# Minibinder mutations against a bacterial nucleotidyl transferase domain-containing protein

Target sequence: MKAMLLAAGEGTRLRPHTEKLPKPMISISGKAILEHNVDLLARYGIPEVAINLHHCAEVVVNHFGDGSGFGVNITYSYEPELLGTAGAVKKLERFFEGTFLVIYSDNLINCDLRRLVAFHHEHGGIATIALHYRDDVSQSGVVALNGNDRVTHFLEKPQAERAISHWVNAGVLVLETEVLKYIPSRTPSDFGREVLPSLLGQGERLYGYRLCEGEEIWWIDRIEDLDHVLNSFKGIEPRESY

Starting binder, 73 residues: MRRLERSDGSYVILIPDDDDDDDDDDFVRIVVEVFDKNGNLKDAYRARFLSDVFDDDSSDDDLRRLVFDVDDD

Structure prediction before any mutation:
């Protein structure tokens, strides 16, 4: 199984931290956000990894090299112009085969990837979206499910009065390569704005995997979020005093 | 093998990794050697890229952004 870590975002809301450093390279508990996500993939035996790059790309390439020091094999894709989350995946379409993972690497994620992939195969859809519960969904891709975990509606960043659910895209997708047919080449596109709604509108089967007890996402969108995570995120990352 | 120079005289040498002779045309493995303006080796590492970074004359600009900081001259 292959995976892609999406790392091309500029993180402008986290300036000045991101002026000379891509957001995924911000250090949390002694490791970059991106390194936490690389370690997640290595832990679950998913060593074939692609990473897209844009802002401060040399910081990432110098840190990870070929990935061998992290128990993975990394292939880089440089985007001189941002292609969006789905456009980045499409650019690397020849890297992927069968079922693959996409992880938004600008947040910290603790997800049981084995359980997620098993769920995806058991339901047999073209895509599975990992979901997290949020009180305020205005900045998120909002997902409504039926009683069989099938996605019935997807709304990207809805106004509060139009929100249909508190379940949001957690930034982990399980995809079949058939999804690539719905993504235009060399054109900016996002999963949330274009591709996921298009799949749903075409009658494709999408499923939602609600994160279970012991799984979590630490959202890092603003300085306040970063400050909170820097002070509180220590239960997963070993410290010497453990 | 390519040499990419910055305006301050520091440079990078990109060396194809010949150990993988069954390479898919879509990907390329390289050794990156980083030198200061005095010719001192500062760093060396391996990396694998989508091969589009070598497709045309603009590939040098893309390679520069991958191995030098964002303030390339």
């Amino acid at each position: 199984m292959k995976a892609m870590l999406l790392a091309a975002g500029e993180g402008t809301r986290l300036r000045p931290h991101t002026e000379k450093l891509p957001k995924p390279m911000i250090s949390i508990s002694g490791k970059a956000i991106l390194e936490h996500n690389v370690d997640l993939l290595a832990r679950y035996g998913i060593p074939e990894v692609a990473i897209n790059l844009h802002h401060c790309a040399e910081v990432v390439v110098n840190h990870f090299g070929d990935g061998s020091g992290f128990g993975v094999n990394i292939t880089y894709s440089y985007e001189p112009e941002l292609l969006g989350t789905a456009g980045a995946v499409k650019k690397l379409e020849r890297f992927f085969e069968g079922t693959f993972l996409v992880i938004y690497s600008d947040n910290l994620i603790n997800c049981d990837l084995r359980r997620l992939v098993a769920f995806h195969h058991e339901h047999g859809g073209i895509a599975t979206i990992a979901l997290h519960y949020r009180d305020d969904v205005s900045q998120s891709g909002v997902v409504a499910l039926n009683g069989n975990d099938r996605v019935t509606h997807f709304l990207e960043k809805p106004q509060a009065e139009r929100a249909i659910s508190h379940w949001v895209n957690a930034g982990v997708l399980v995809l079949e390569t058939e999804v690539l047919k719905y993504i235009p080449s060399r054109t900016p596109s996002d999963f949330g704005r274009e591709v996921l709604p298009s799949l749903l509108g075409q009658g494709e089967r999408l499923y939602g995997y609600r994160l279970c007890e012991g799984e979590e996402i630490w959202w890092i969108d603003r300085i306040e979020d970063l400050d909170h995570v820097l002070n509180s995120f220590k239960g997963i990352e070993p410290r010497e005093s453990y | 093998m390519r040499r990419l120079e910055r305006s301050d005289g520091s440079y990078v040498i990109l060396i194809p990794d010949d150990d993988d002779d069954d390479d898919d045309d879509d990907f390329v493995r390289i050794v990156v050697e980083v030198f200061d303006k005095n010719g001192n080796l500062k760093d060396a590492y391996r990396a694998r890229f989508l091969s589009d970074v070598f497709d045309d004359d603009s590939s040098d600009d893309d390679l520069r952004r991958l191995v030098f900081d964002v303030d390339d001259d």

The site centers on the target strand from Ile74 to Tyr78, flanked by helices carrying Glu58, Val61 and Asn62 on one side and Lys91, Leu92, Arg94 and Phe95 on the other. The binder's fourth strand pairs with it, with Arg48 and Leu50 making backbone hydrogen bonds to target Tyr76. All structures and binding outcomes here are computational estimates, and none has been measured.

Each trial mutates the working design, which is initially the starting binder.

## Trial 1: Phe49Arg, Asp71Trp

With Phe49Arg and Asp71Trp, computed binding drops sharply, and the binder cannot be placed reliably. Strand residue Phe49 normally rests against target Val61 and Tyr76, a hydrophobic patch likely to suit arginine poorly. Tryptophan also cannot replace the salt bridge from loop residue Asp71 to target Lys20.

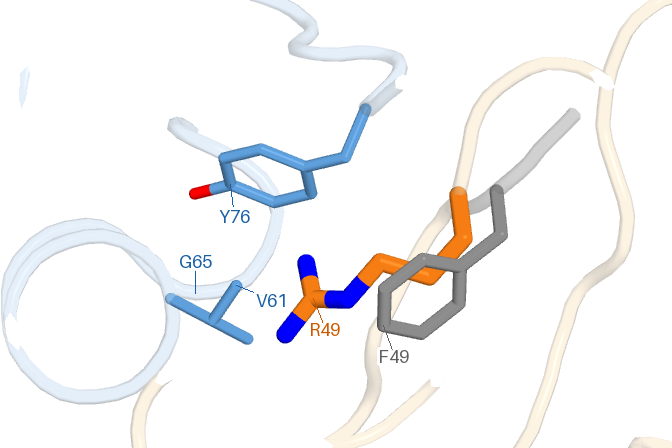
Phe49Arg near target Val61, Gly65 and Tyr76, with the old side chain gray, the new one orange and target residues blue. Dashes in these pictures mark polar contacts in a single prediction; some don't hold up in repeat predictions, and the text doesn't count them.

## Trial 2: Arg48Phe, Arg65Met, Phe68Gly

Arg48Phe, Arg65Met and Phe68Gly come out far behind in the prediction. In the working design, Arg48 lies against target Thr75, helix residue Arg65 meets target Tyr78, and loop residue Phe68 grazes target Glu58. The variant has no dependable binding position, so the cause is unresolved.

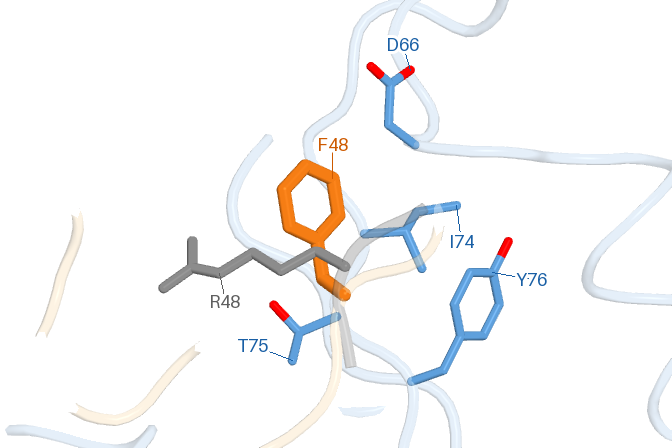
Arg48Phe beside target Asp66, Ile74, Thr75 and Tyr76.

## Trial 3: Leu66Trp, Asp71Ile

The Leu66Trp, Asp71Ile variant is expected to be a much weaker binder, and its placement is uncertain. Tryptophan may be too bulky where Leu66, in the binder's second helix, touches target Tyr78. Isoleucine also removes the charge that pairs with target Lys20.

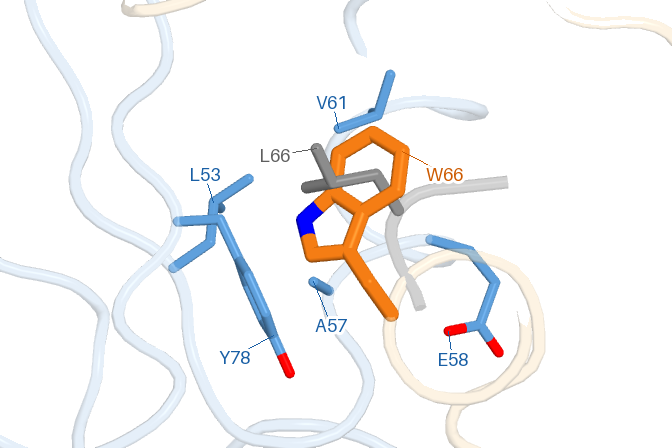
Leu66Trp among target Leu53, Ala57, Glu58, Val61 and Tyr78.

## Trial 4: Asp43Ala, Phe49Leu

Under Asp43Ala and Phe49Leu, the modelled interface deteriorates badly, leaving no clear binding mode. Alanine cannot make the side-chain hydrogen bond from Asp43 to target Asn62. Leucine remains hydrophobic but may cover target Val61 and Tyr76 less well than a flat ring does.

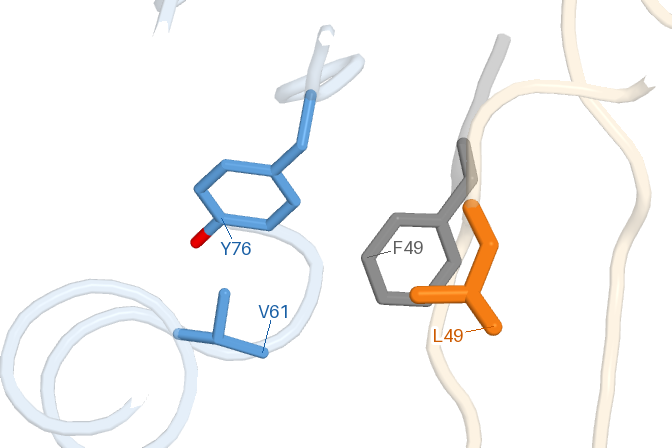
Phe49Leu next to target Val61 and Tyr76.

## Trial 5: Arg65Lys, Leu66Ile, Asp69Ser

With Arg65Lys, Leu66Ile and Asp69Ser, computed binding goes up. Lys65 and Ile66 keep their predecessors' contacts with target Tyr78, and binder Asp62 now also reaches target Pro80. Loop residue 69 still only brushes target Glu58, though losing a negative charge there may ease repulsion. No mutation can be credited alone, and all three enter the working design.

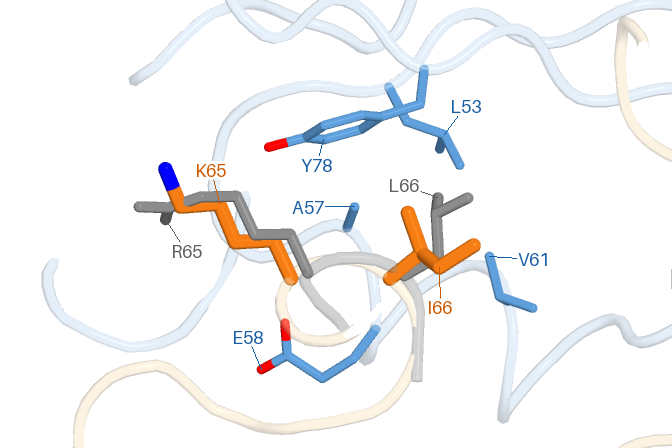
Leu66Ile and Arg65Lys with target Leu53, Ala57, Glu58, Val61 and Tyr78.

## Trial 6: Phe49Ala, Asp62Thr

Phe49Ala with Asp62Thr falls far behind in the prediction, and the binder finds no convincing position. A methyl group probably leaves target Val61 and Tyr76 poorly covered. Threonine may also disturb the fit of helix residue 62 against target Tyr78 and Pro80.

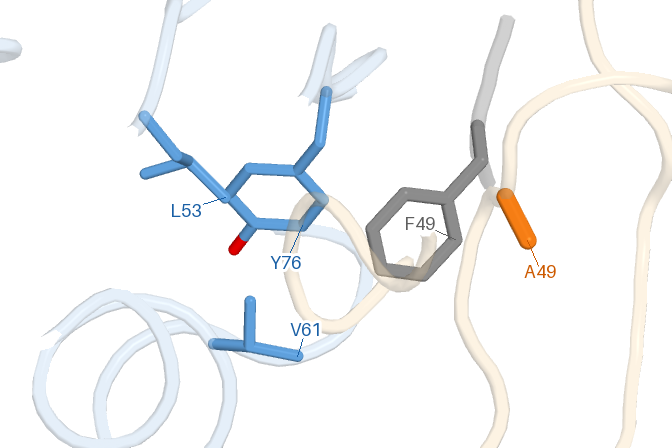
Phe49Ala facing target Leu53, Val61 and Tyr76.

## Trial 7: Asp52Val, Lys65Phe, Phe68Tyr

Asp52Val, Lys65Phe and Phe68Tyr give what is expected to be a far weaker binder, with no trustworthy placement. Valine gives up the salt bridge from Asp52, in the first helix, to target Lys91. A rigid ring at 65 may also fit target Tyr78 less easily than lysine, while Phe68 has little contact to lose.

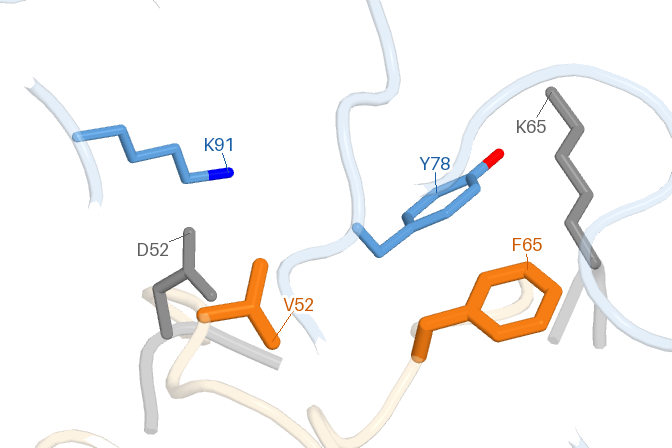
Lys65Phe and Asp52Val with target Tyr78 and Lys91.

## Trial 8: Tyr45Phe, Asp62Ile, Phe68Ile

The modelled interface deteriorates greatly with Tyr45Phe, Asp62Ile and Phe68Ile, and the binder shifts. Strand residue 45 leaves target Val61 and only skims Asn62, while Ile68 makes no lasting contact. Ile62 keeps target Tyr78 but trades Pro80 for Ala57 and Glu58.

Binder Lys65 moves to target Glu58, both it and Ile66 lose target Tyr78, and binder Asp43 loses its hydrogen bond. The new contacts apparently do not make up for the old.

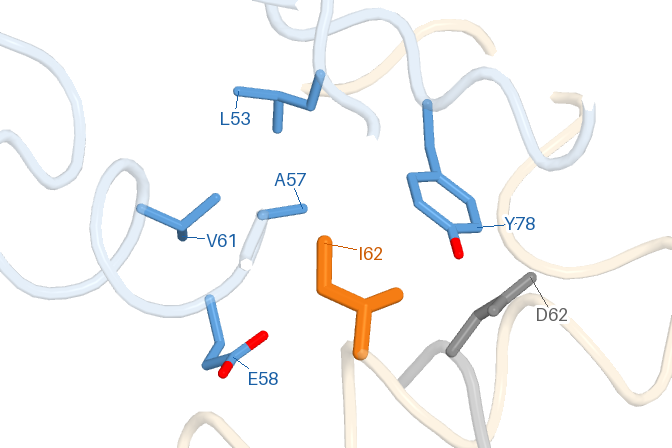
Asp62Ile among target Leu53, Ala57, Glu58, Val61 and Tyr78.

## Trial 9: Asp26Ala, Phe49Ala

Computed binding goes down steeply for Asp26Ala with Phe49Ala, and the binder's position becomes unclear. Loop residue Asp26 can no longer form its salt bridge to target Arg94, and the ring over target Val61 and Tyr76 is gone. Either loss could be responsible.

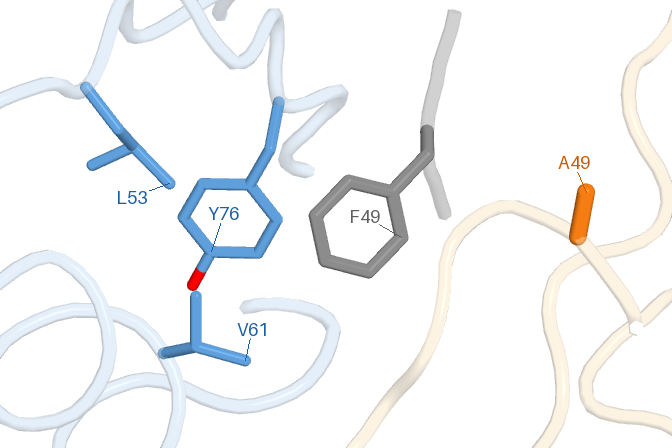
Phe49Ala with target Leu53, Val61 and Tyr76.

## Trial 10: Phe27Met, Asp52Asn, Asp62Glu

Phe27Met, Asp52Asn and Asp62Glu finish far behind in the prediction, without a reliable complex. Though conservative, they remove a third-strand ring from target Thr75 and Phe95, neutralize the partner of target Lys91, and lengthen the side chain beside target Tyr78 and Pro80. Small mismatches may add up.

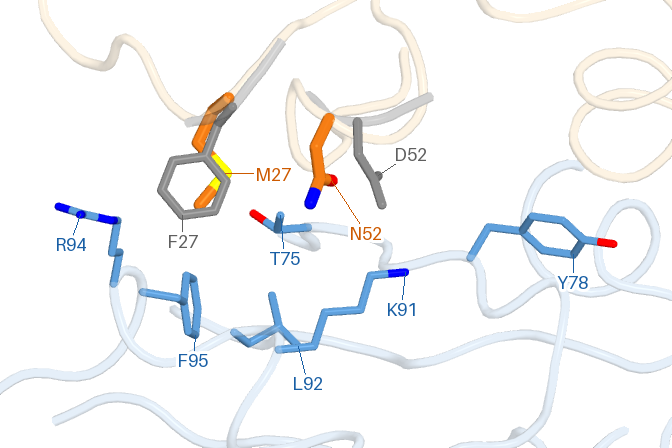
Phe27Met and Asp52Asn near target Thr75, Lys91, Arg94 and Phe95.

## Trial 11: Val34Lys, Asp43Lys

With Val34Lys and Asp43Lys, the modelled interface improves. Val34, on the third strand, has no consistent target contact, whereas Lys34 forms a salt bridge with target Glu58 and a hydrogen bond to Asn62. Lys43 lies along target Asn62 and hydrogen-bonds to its backbone, replacing the bond made by aspartate.

Binder Tyr45 also gains contact with target Gly65, and binder Val70 with target Cys56. Long, positive side chains seem to suit this acidic, polar helix face, and the pair joins the working design.

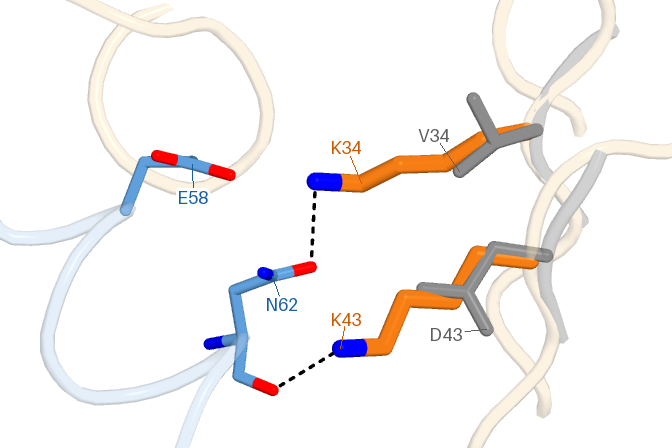
Asp43Lys and Val34Lys with target Glu58 and Asn62.

## Trial 12: Lys43Asn, Ala47Pro, Arg48Gln

Lys43Asn, Ala47Pro and Arg48Gln are expected to make a much weaker binder, and no placement is credible. Ala47 touches target Tyr76 from the middle of the pairing strand, which proline, lacking a backbone NH, is likely to distort. The shorter side chains at 43 and 48 may also lose hold of target Asn62 and Thr75.

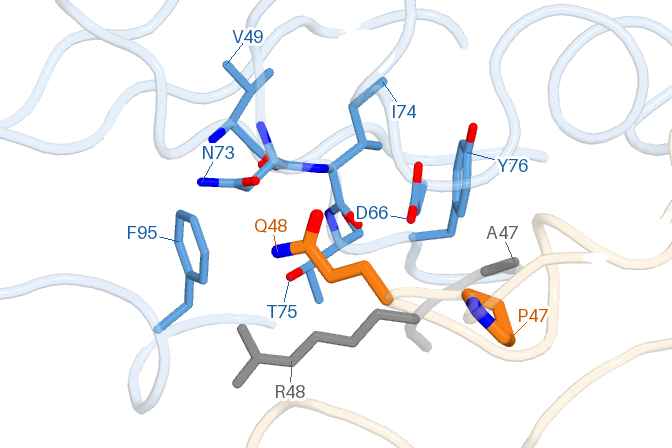
Arg48Gln and Ala47Pro beside target Asp66, Ile74, Thr75 and Tyr76.

## Trial 13: Phe49Ala, Leu50Ala

For Phe49Ala with Leu50Ala, computed binding falls a long way and the binding mode is undefined. Phe49 covers target Val61 and Tyr76, while Leu50 fills the space by target Ser77, Lys91 and Leu92. Trimming both probably strips hydrophobic contact from each face of the paired strands.

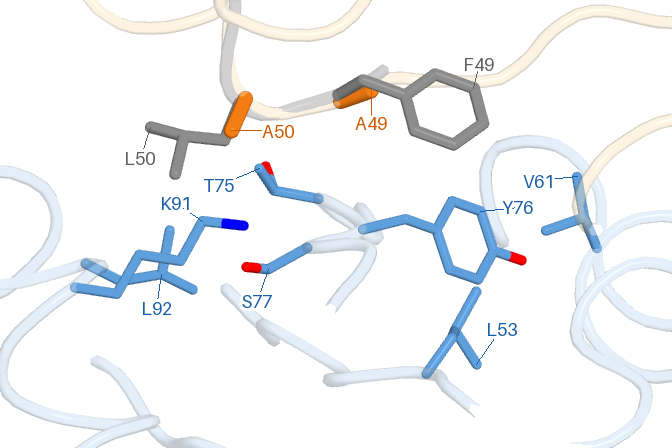
Leu50Ala and Phe49Ala with target Val61, Tyr76, Ser77, Lys91 and Leu92.

## Trial 14: Tyr45Phe, Leu50Ala

Tyr45Phe with Leu50Ala comes out behind in the prediction. Ala50 keeps the backbone hydrogen bond to target Tyr76 but loses target Ser77, Lys91 and Leu92. Phe45 holds target Val61 and Gly65 but lets go of Asn62. The strands still pair, suggesting that the cost lies in side-chain contact.

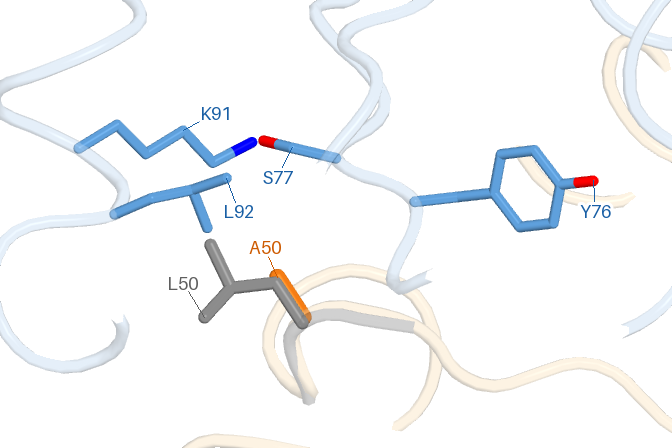
Leu50Ala near target Tyr76, Ser77, Lys91 and Leu92.

## Trial 15: Arg46Glu, Asp62Ile

Arg46Glu and Asp62Ile leave computed binding essentially unchanged, and neither is carried forward. Strand residue 46 keeps its backbone hydrogen bond to target Asp66 despite bringing a like charge close, perhaps because that bond does not depend on the side chain. Ile62 retains target Tyr78 and loses Pro80. Its tolerance here suggests that it does not explain trial 8 alone.

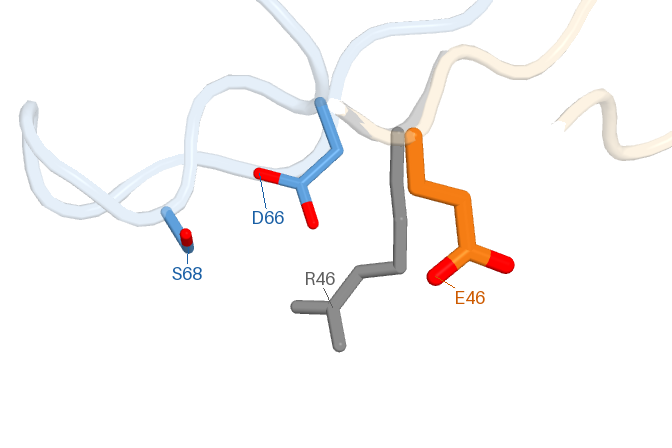
Arg46Glu beside target Asp66 and Ser68.

## Trial 16: Lys34Leu, Arg46Ala, Ala47Gly

With Lys34Leu, Arg46Ala and Ala47Gly, the modelled interface deteriorates severely. Leu34 loses the polar links to target Glu58 and Asn62, and Ala46 keeps only its backbone bond to target Asp66. Gly47 makes just glancing contact with target Gly65, Asp66 and Tyr76, and may loosen the strand. Binder Lys43 also loses its hydrogen bond, while binder Leu50 and Asp62 slip from target Ser77 and Tyr78, respectively.

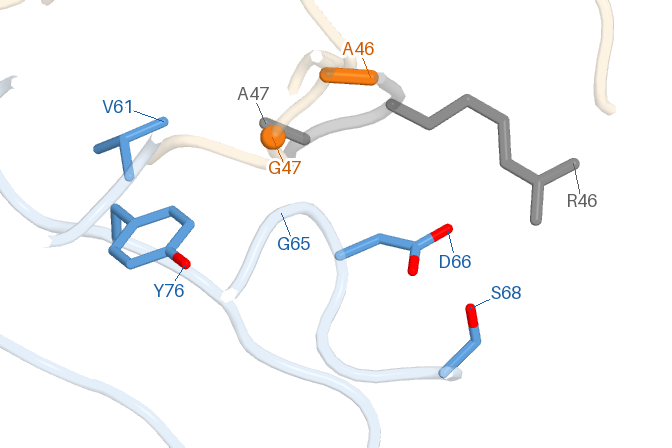
Arg46Ala and Ala47Gly with target Val61, Gly65, Asp66 and Tyr76.

## The final design

The best design is the one from trial 11, carrying Val34Lys, Asp43Lys, Arg65Lys, Leu66Ile and Asp69Ser. It is expected to be a much stronger binder than the starting sequence, and its interface is predicted with confidence.

Final sequence: MRRLERSDGSYVILIPDDDDDDDDDDFVRIVVEKFDKNGNLKKAYRARFLSDVFDDDSSDDDLRKIVFSVDDD

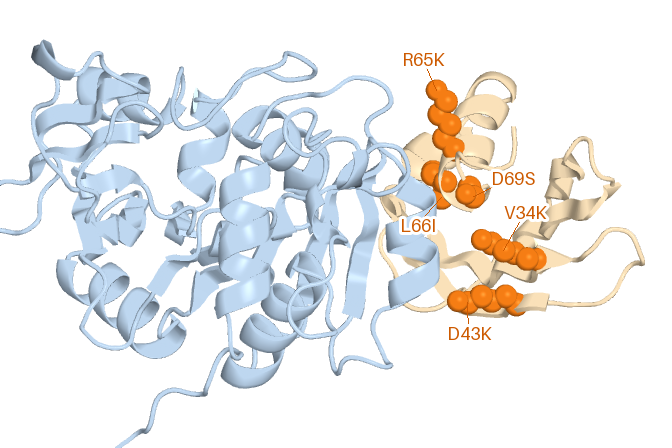
The final complex, with the target pale blue, the binder pale orange and side chains that differ from the start as orange spheres.

## What this target wants from a binder

The predictions favor an intact strand at binder positions 46 to 50, bonded through its backbone to target Asp66 and Tyr76. They favor phenylalanine at 49 over target Val61 and Tyr76, leucine at 50 by target Leu92, tyrosine at 45 against target Val61 and Asn62, and phenylalanine at 27 near target Phe95. Binder Lys65 and Ile66 suit target Tyr78, while positions 46 and 62 show some latitude.

Around this core, the favored design matches charges. Lysines at 34 and 43 face target Glu58 and Asn62, and aspartates at 26, 52 and 71 pair with target Arg94, Lys91 and Lys20, respectively.

The predictions argue against replacing Phe49, trimming Leu50, putting proline or glycine at 47, placing large rings at 65 or 66, and removing the salt bridges. Every trial combines mutations, so each of these preferences is an inference.